A tryptophan in a loop, with an asparagine and a glycine close by and acidic side chains scattered around it, was the landmark of this site. The target was an Ecp2 effector protein domain-containing protein from Stachybotrys, and the binder an antibody Fv.

Target sequence: MRVSGLLAIVPLIAGVQSQGVGVGVKFEVSTNLEDCNAARPFVGWAGWYDDVDECNQLLDPVPNPRYGNAARATLVNPGWAVELFSELNCWGDSIYLDTPYACEATASGAVLHSWRLVRT

Starting binder: VH: QVQLQQSGPEVVKPGASVKMSCKASGYTFTSVDIHWVRQKPGQGLDWIGYIKPKDGYTDYDEKFKGKATLTSDTSTSTAYMELSSLRSEDTAVYYCARVDEGRRASGAWAYWGQGTLVTVSS VL: DIVMTQSPDSLAVSLGERVTMNCKSSQSLLRPHHGKNALAWYQQKPGQSPKLLIYWASTRDSGVPDRFSGSGSGTDFTLTISSVQAEDVAVYYCQQSWSKPTFGGGTKLEIK

Nothing was measured: structures and outcomes alike came from prediction. Numbering is sequential along each chain, rather than by an antibody scheme.

In the starting model, the target's W91 lay against heavy-chain W47 and light-chain K100 and P101. CDR-H2 met the target's E54, Q57 and N89, CDR-H3 met D53, and CDR-L1 reached the strand residues E83, F85, Y96 and R116. Each design was built on the best so far, called the template.

## Design 1: CDR-L1 and CDR-L3

Carrying light-chain R31Y and S97P, the binder was predicted to be greatly impaired in binding. R31 had rested on the target's F85 and hydrogen-bonded to the G92 backbone, while S97 had grazed W91. The variant had no reliable pose, so its contacts offered no explanation.

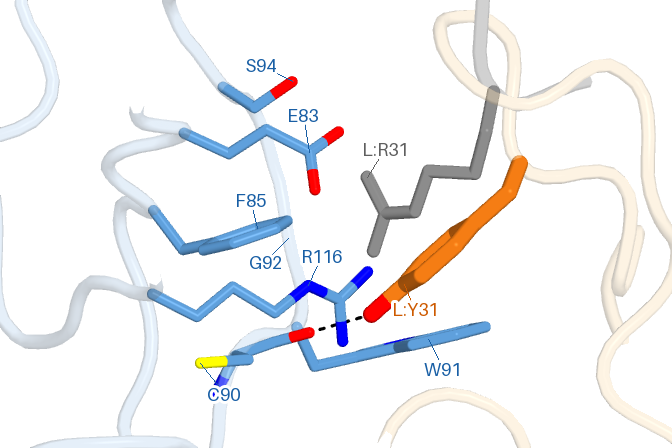
Light-chain R31Y near the target's F85, G92 and R116, with the old side chain gray, the new one orange and target residues blue. Throughout, dashed lines are the polar contacts of just the one model drawn; the text counts only contacts that most of the models share.

## Design 2: A lysine and two serines

With heavy-chain K52F and light-chain S97G and S99T, the binder was predicted to underperform the template badly. All three original residues had made only glancing contact: K52 with the target's C55 and Q57, and the serines around W91. No dependable pose emerged to show what had changed.

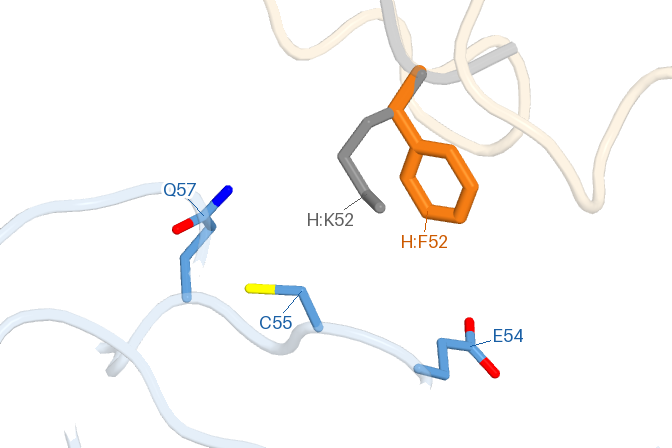
Heavy-chain K52F, laid onto the template's pose, beside the target's E54, C55 and Q57.

## Design 3: Opposite sides of the site

Heavy-chain D59R with light-chain H33Y was a predicted loss for binding. Y33 kept the histidine's packing on the target's E83 and Y96 and extended to V118, R119 and T120. R59, however, traded a hydrogen bond to N89 for packing on L88, and heavy-chain Y50 lost its own bond to N89. Those losses may have outweighed the wider reach.

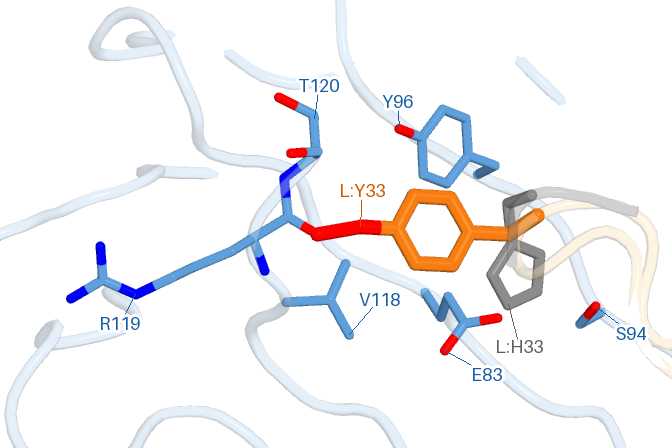
Light-chain H33Y among the target's E83, Y96, V118, R119 and T120.

## Design 4: Aspartates out and in

The binder with heavy-chain D59Y and light-chain H33D and W98D was expected to bind far less avidly than the template. W98 had covered the target's G92 and D93, its backbone bonded to that of G92. The model found no credible pose. Placing carboxylates near the target's E83 and D93 might have caused repulsion, though D59, a partner of N89, was removed too.

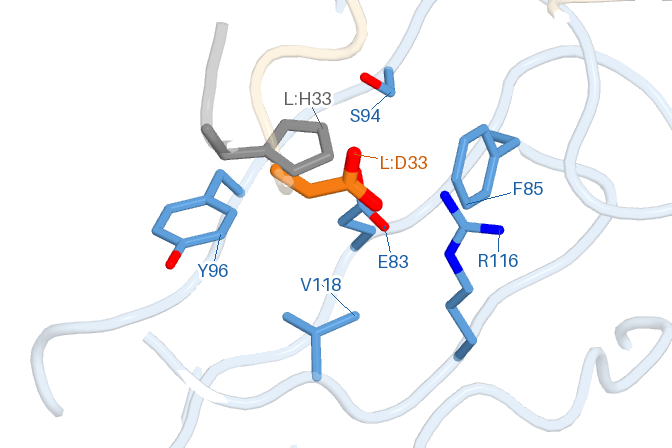
Light-chain H33D, laid onto the template's pose, near the target's E83, Y96 and R116.

## Design 5: The ring at heavy-chain 57

The heavy-chain Y57W variant's affinity was estimated to be higher than the template's. Tyrosine had packed on the target's Q57; tryptophan kept that contact, reached L88 and hydrogen-bonded to N89. The indole, offering a broader face and an NH donor, seemed well matched to neighbouring greasy and amide side chains. This design became the template.

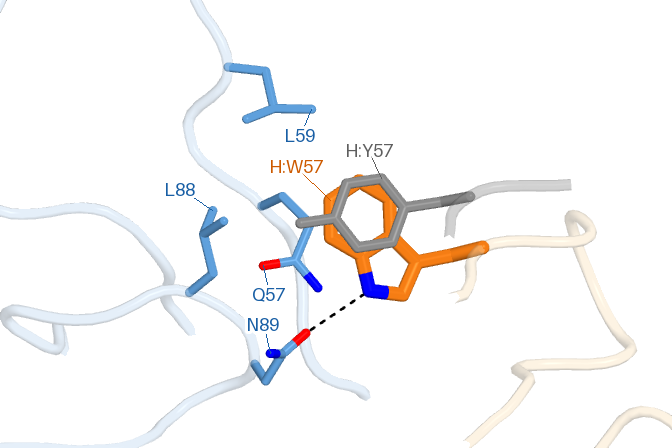
Heavy-chain Y57W beside the target's Q57, L88 and N89.

## Design 6: Two smaller side chains

Carrying heavy-chain Y50D and light-chain R31A, the binder was severely impaired in predicted binding. Y50 had both packed on and hydrogen-bonded to the target's N89, and R31 had spanned F85 and G92. The shorter replacements probably could not reach these partners, but no trustworthy pose was available to confirm it.

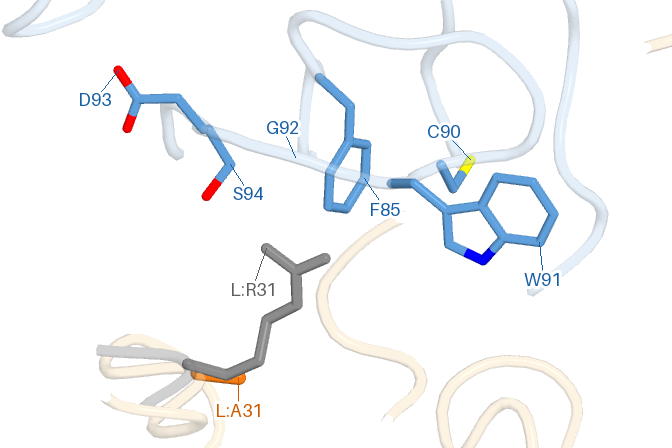
Light-chain R31A near the target's F85, G92 and S94.

## Design 7: CDR-H1 and CDR-H2

With heavy-chain V32Y, K52L and W57I, the binder fell far short of the template in prediction. Position 32 made no lasting contact before or after, and L52 only brushed the target's Q57. I57 gave up the indole's packing and its bond to N89. Heavy-chain K54 lost its salt bridges to the target's D51 and E54, and heavy-chain D59 let go of N89. New heavy-chain contacts with N89 and W91 apparently did not compensate.

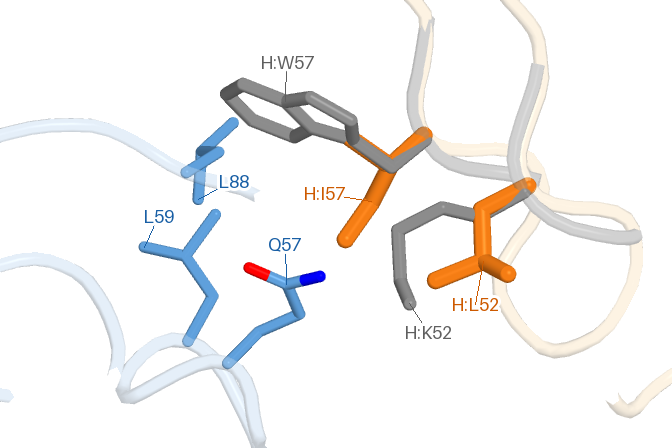
Heavy-chain W57I and K52L near the target's Q57, L59 and L88, with the old binder laid onto the new pose.

## Design 8: Around the target's glycine

Light-chain R31K, W98P and S99T together were predicted to be a heavy loss, and no firm pose was obtained. R31 and W98 had both hydrogen-bonded to the target's G92 backbone. Lysine keeps arginine's charge without its flat guanidinium, and proline lacks a backbone NH, so either might have disturbed that arrangement.

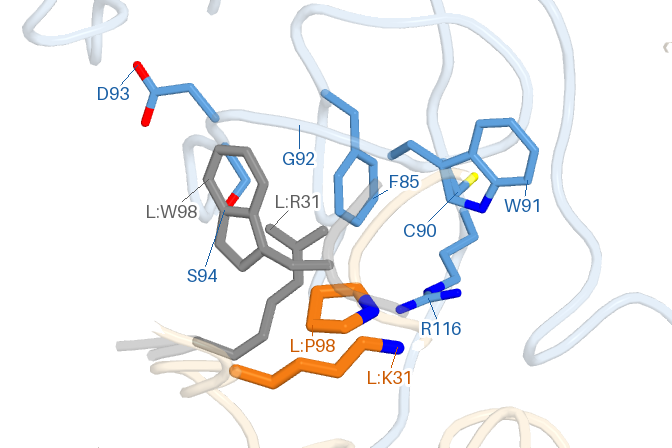
Light-chain R31K and W98P around the target's F85, G92 and D93.

## Design 9: A pair of tyrosines

The binder with heavy-chain A105Y and light-chain R31Y was expected to bind much less avidly than the template. Y105 packed on the target's D53 and R116, where alanine had only skimmed R116. Y31 still lay on F85 but lacked the bond to G92, suggesting that packing alone did not replace the arginine.

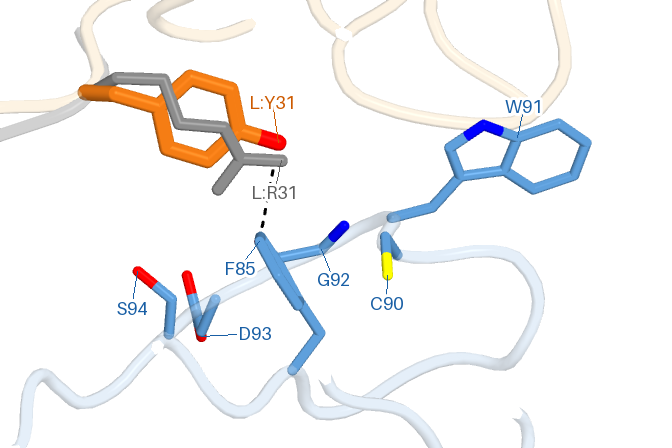
Light-chain R31Y beside the target's F85, W91 and G92.

## Design 10: Light-chain 34 and 97

Affinity with light-chain H34Y and S97E was estimated to be higher than the template's. Y34 retained the hydrogen bond to the target's E83 and added packing there. E97 packed on and hydrogen-bonded to W91, plausibly through the indole NH, which serine had hardly reached. Heavy-chain Y50 also settled against W91, and heavy-chain K52 and R104 gained contacts with the target's E54 and D53. Both edits entered the template, their separate shares unknown.

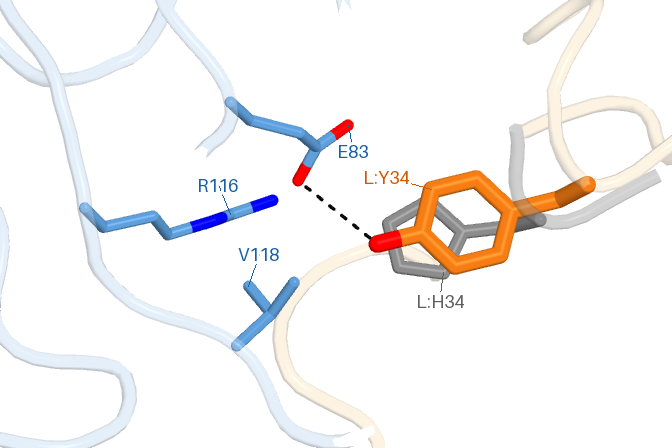
Light-chain H34Y near the target's E83, R116 and V118.

## Design 11: The serine at light-chain 99

Carrying light-chain S99I alone, the binder was predicted to be sharply impaired. Isoleucine replaced a hydrogen bond to the target's E87 with packing on E87 and W91, while heavy-chain Y50 lost its packing on W91. A branched side chain may have crowded this spot, consistent with the earlier designs containing S99T.

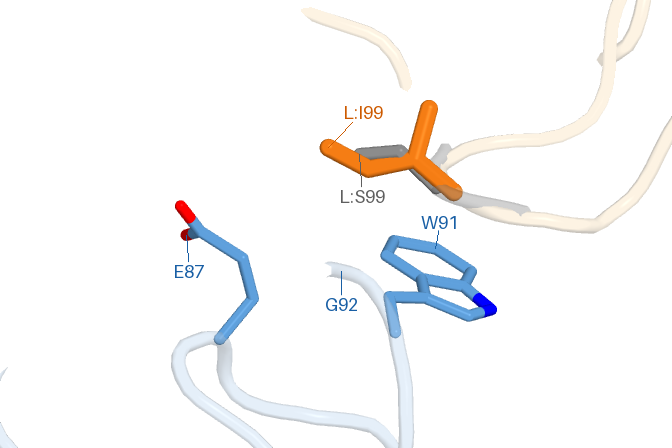
Light-chain S99I beside the target's E87, W91 and G92.

## Design 12: A tyrosine and a proline

With heavy-chain W57Y and light-chain K100P, the binder was computed to underperform the template by a wide margin, and had no convincing pose. The first edit undid the earlier gain beside the target's N89; the second removed a lysine that had packed on W91. Either could have contributed.

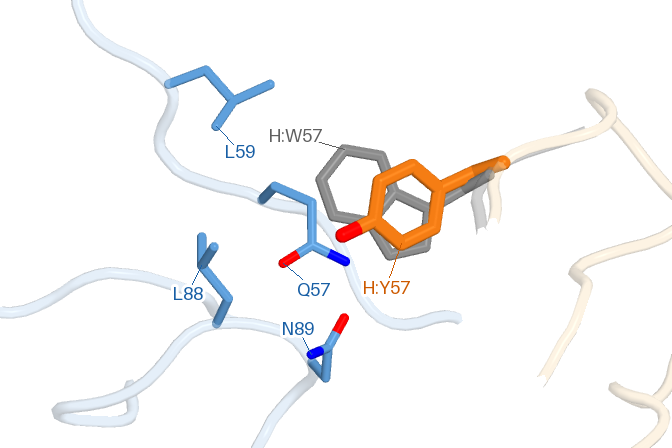
Heavy-chain W57Y, laid onto the template's pose, near the target's Q57, L88 and N89.

## Design 13: Within CDR-L1

Light-chain R31N with Y34H counted as a predicted loss. N31 hydrogen-bonded to the target's E83 instead of engaging F85 and G92, and H34 retained only a faint contact with E83. Light-chain H33 gained contacts with the target's S94 and I95, but heavy-chain Y50 no longer packed on W91. The new contacts seemed a poor exchange.

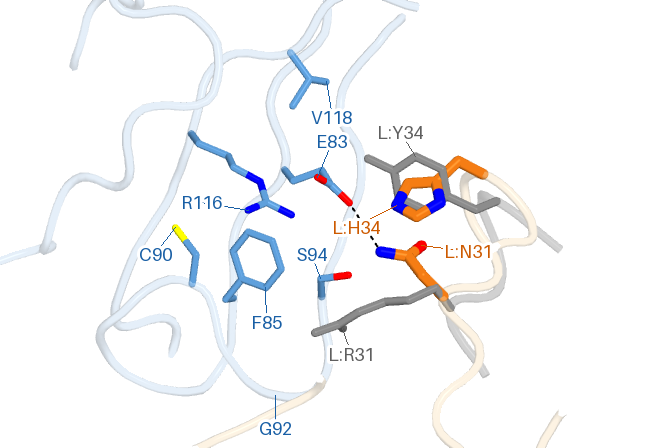
Light-chain R31N and Y34H among the target's E83, F85, G92 and S94.

## Design 14: Both CDR3 loops

The binder with heavy-chain G102Y and A105Q and light-chain W98L was expected to bind far less avidly than the template. Y102 found no steady partner, while Q105 hydrogen-bonded to the target's D53. L98 preserved the backbone bond to G92 but not the packing on G92 and D93, and light-chain R31 lost hold of F85 and G92. A flat ring at 98 may have supported this whole corner.

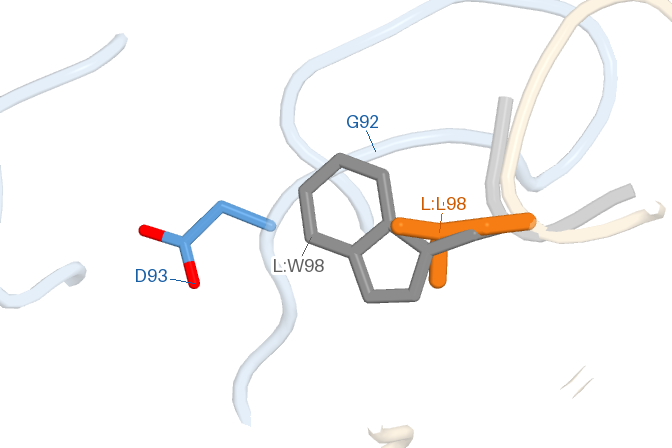
Light-chain W98L beside the target's G92 and D93.

## Design 15: Heavy-chain 102 and light-chain 33

Affinity with heavy-chain G102R and light-chain H33F was estimated to be close to the template's, so neither edit was kept. R102 made no persistent contact. F33 gave up a hydrogen bond to the target's Y96 but packed widely, on A81, E83, Y96 and V118 through T120. Light-chain S99 lost its bond to E87, hinting that this bond alone did not explain the cost of S99I.

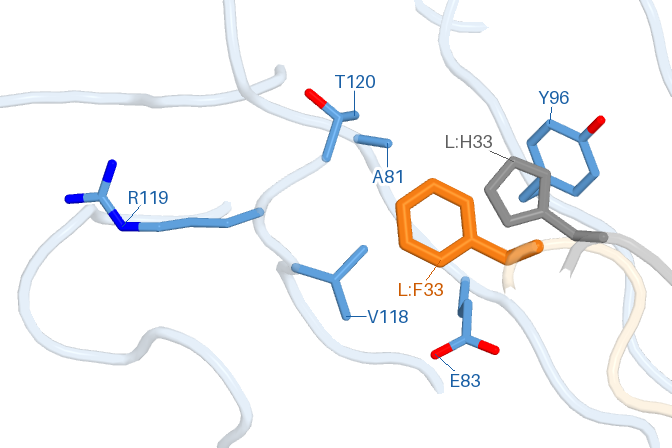
Light-chain H33F among the target's A81, E83, Y96, V118, R119 and T120.

## Design 16: Near the target's arginine

Carrying heavy-chain R104K and A105L and light-chain W98Y, the binder was improved in predicted binding. R104 had held the target's D53 but sat near the like-charged R116; K104 only grazed C55 and R116. L105 packed on F85 and R116, a reasonable setting for a hydrophobic side chain. Y98 kept the tryptophan's contacts and added a hydrogen bond to D93, and light-chain Y34 gained one to R116. All three edits were kept, none having been tested alone.

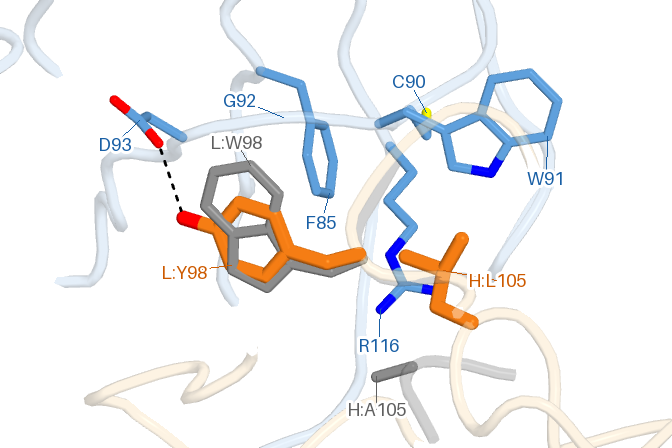
Light-chain W98Y and heavy-chain A105L near the target's F85, G92, D93 and R116.

## What the target asked of a binder

Design 16 was the best overall, with a confidently modelled interface and predicted binding far better than at the start. It carried heavy-chain Y57W, R104K and A105L and light-chain H34Y, S97E and W98Y.

Final binder: VH: QVQLQQSGPEVVKPGASVKMSCKASGYTFTSVDIHWVRQKPGQGLDWIGYIKPKDGWTDYDEKFKGKATLTSDTSTSTAYMELSSLRSEDTAVYYCARVDEGRKLSGAWAYWGQGTLVTVSS VL: DIVMTQSPDSLAVSLGERVTMNCKSSQSLLRPHYGKNALAWYQQKPGQSPKLLIYWASTRDSGVPDRFSGSGSGTDFTLTISSVQAEDVAVYYCQQEYSKPTFGGGTKLEIK

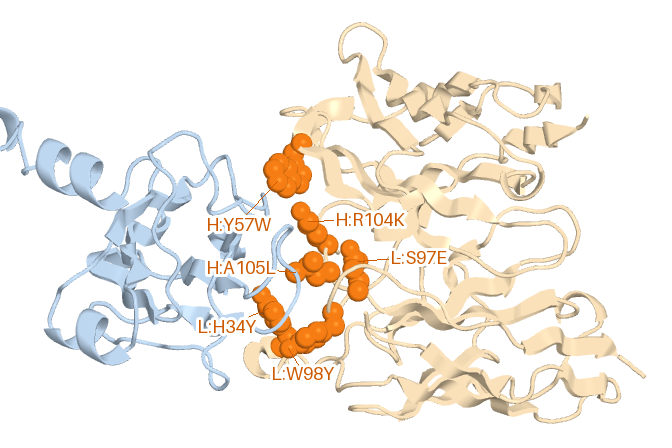
The whole final complex, with the target pale blue, the binder pale orange and side chains that differ from the start as orange spheres.

The predictions favored enclosing the target's W91 with heavy-chain W47 and Y50 and light-chain E97, K100 and P101, and offering N89 hydrogen bonds from heavy-chain Y50, W57 and D59. Tryptophan at 57 was the only gain traced to a single edit. Heavy-chain K54 supplied a positive charge for the target's D51 and E54.

Elsewhere, the favored designs had arginine at light-chain 31 for the target's F85 and G92, an aromatic ring at light-chain 98 over G92 and D93, tyrosine at light-chain 34 for E83 and R116, and leucine at heavy-chain 105 against F85 and R116.

The clearest thing to avoid was a bulky, branched replacement for light-chain S99. Designs that replaced light-chain R31, removed the ring at 98 or put proline into CDR-L3 also all fared worse in prediction, although always in company with other edits. Extra packing from light-chain 33 brought no evident predicted benefit.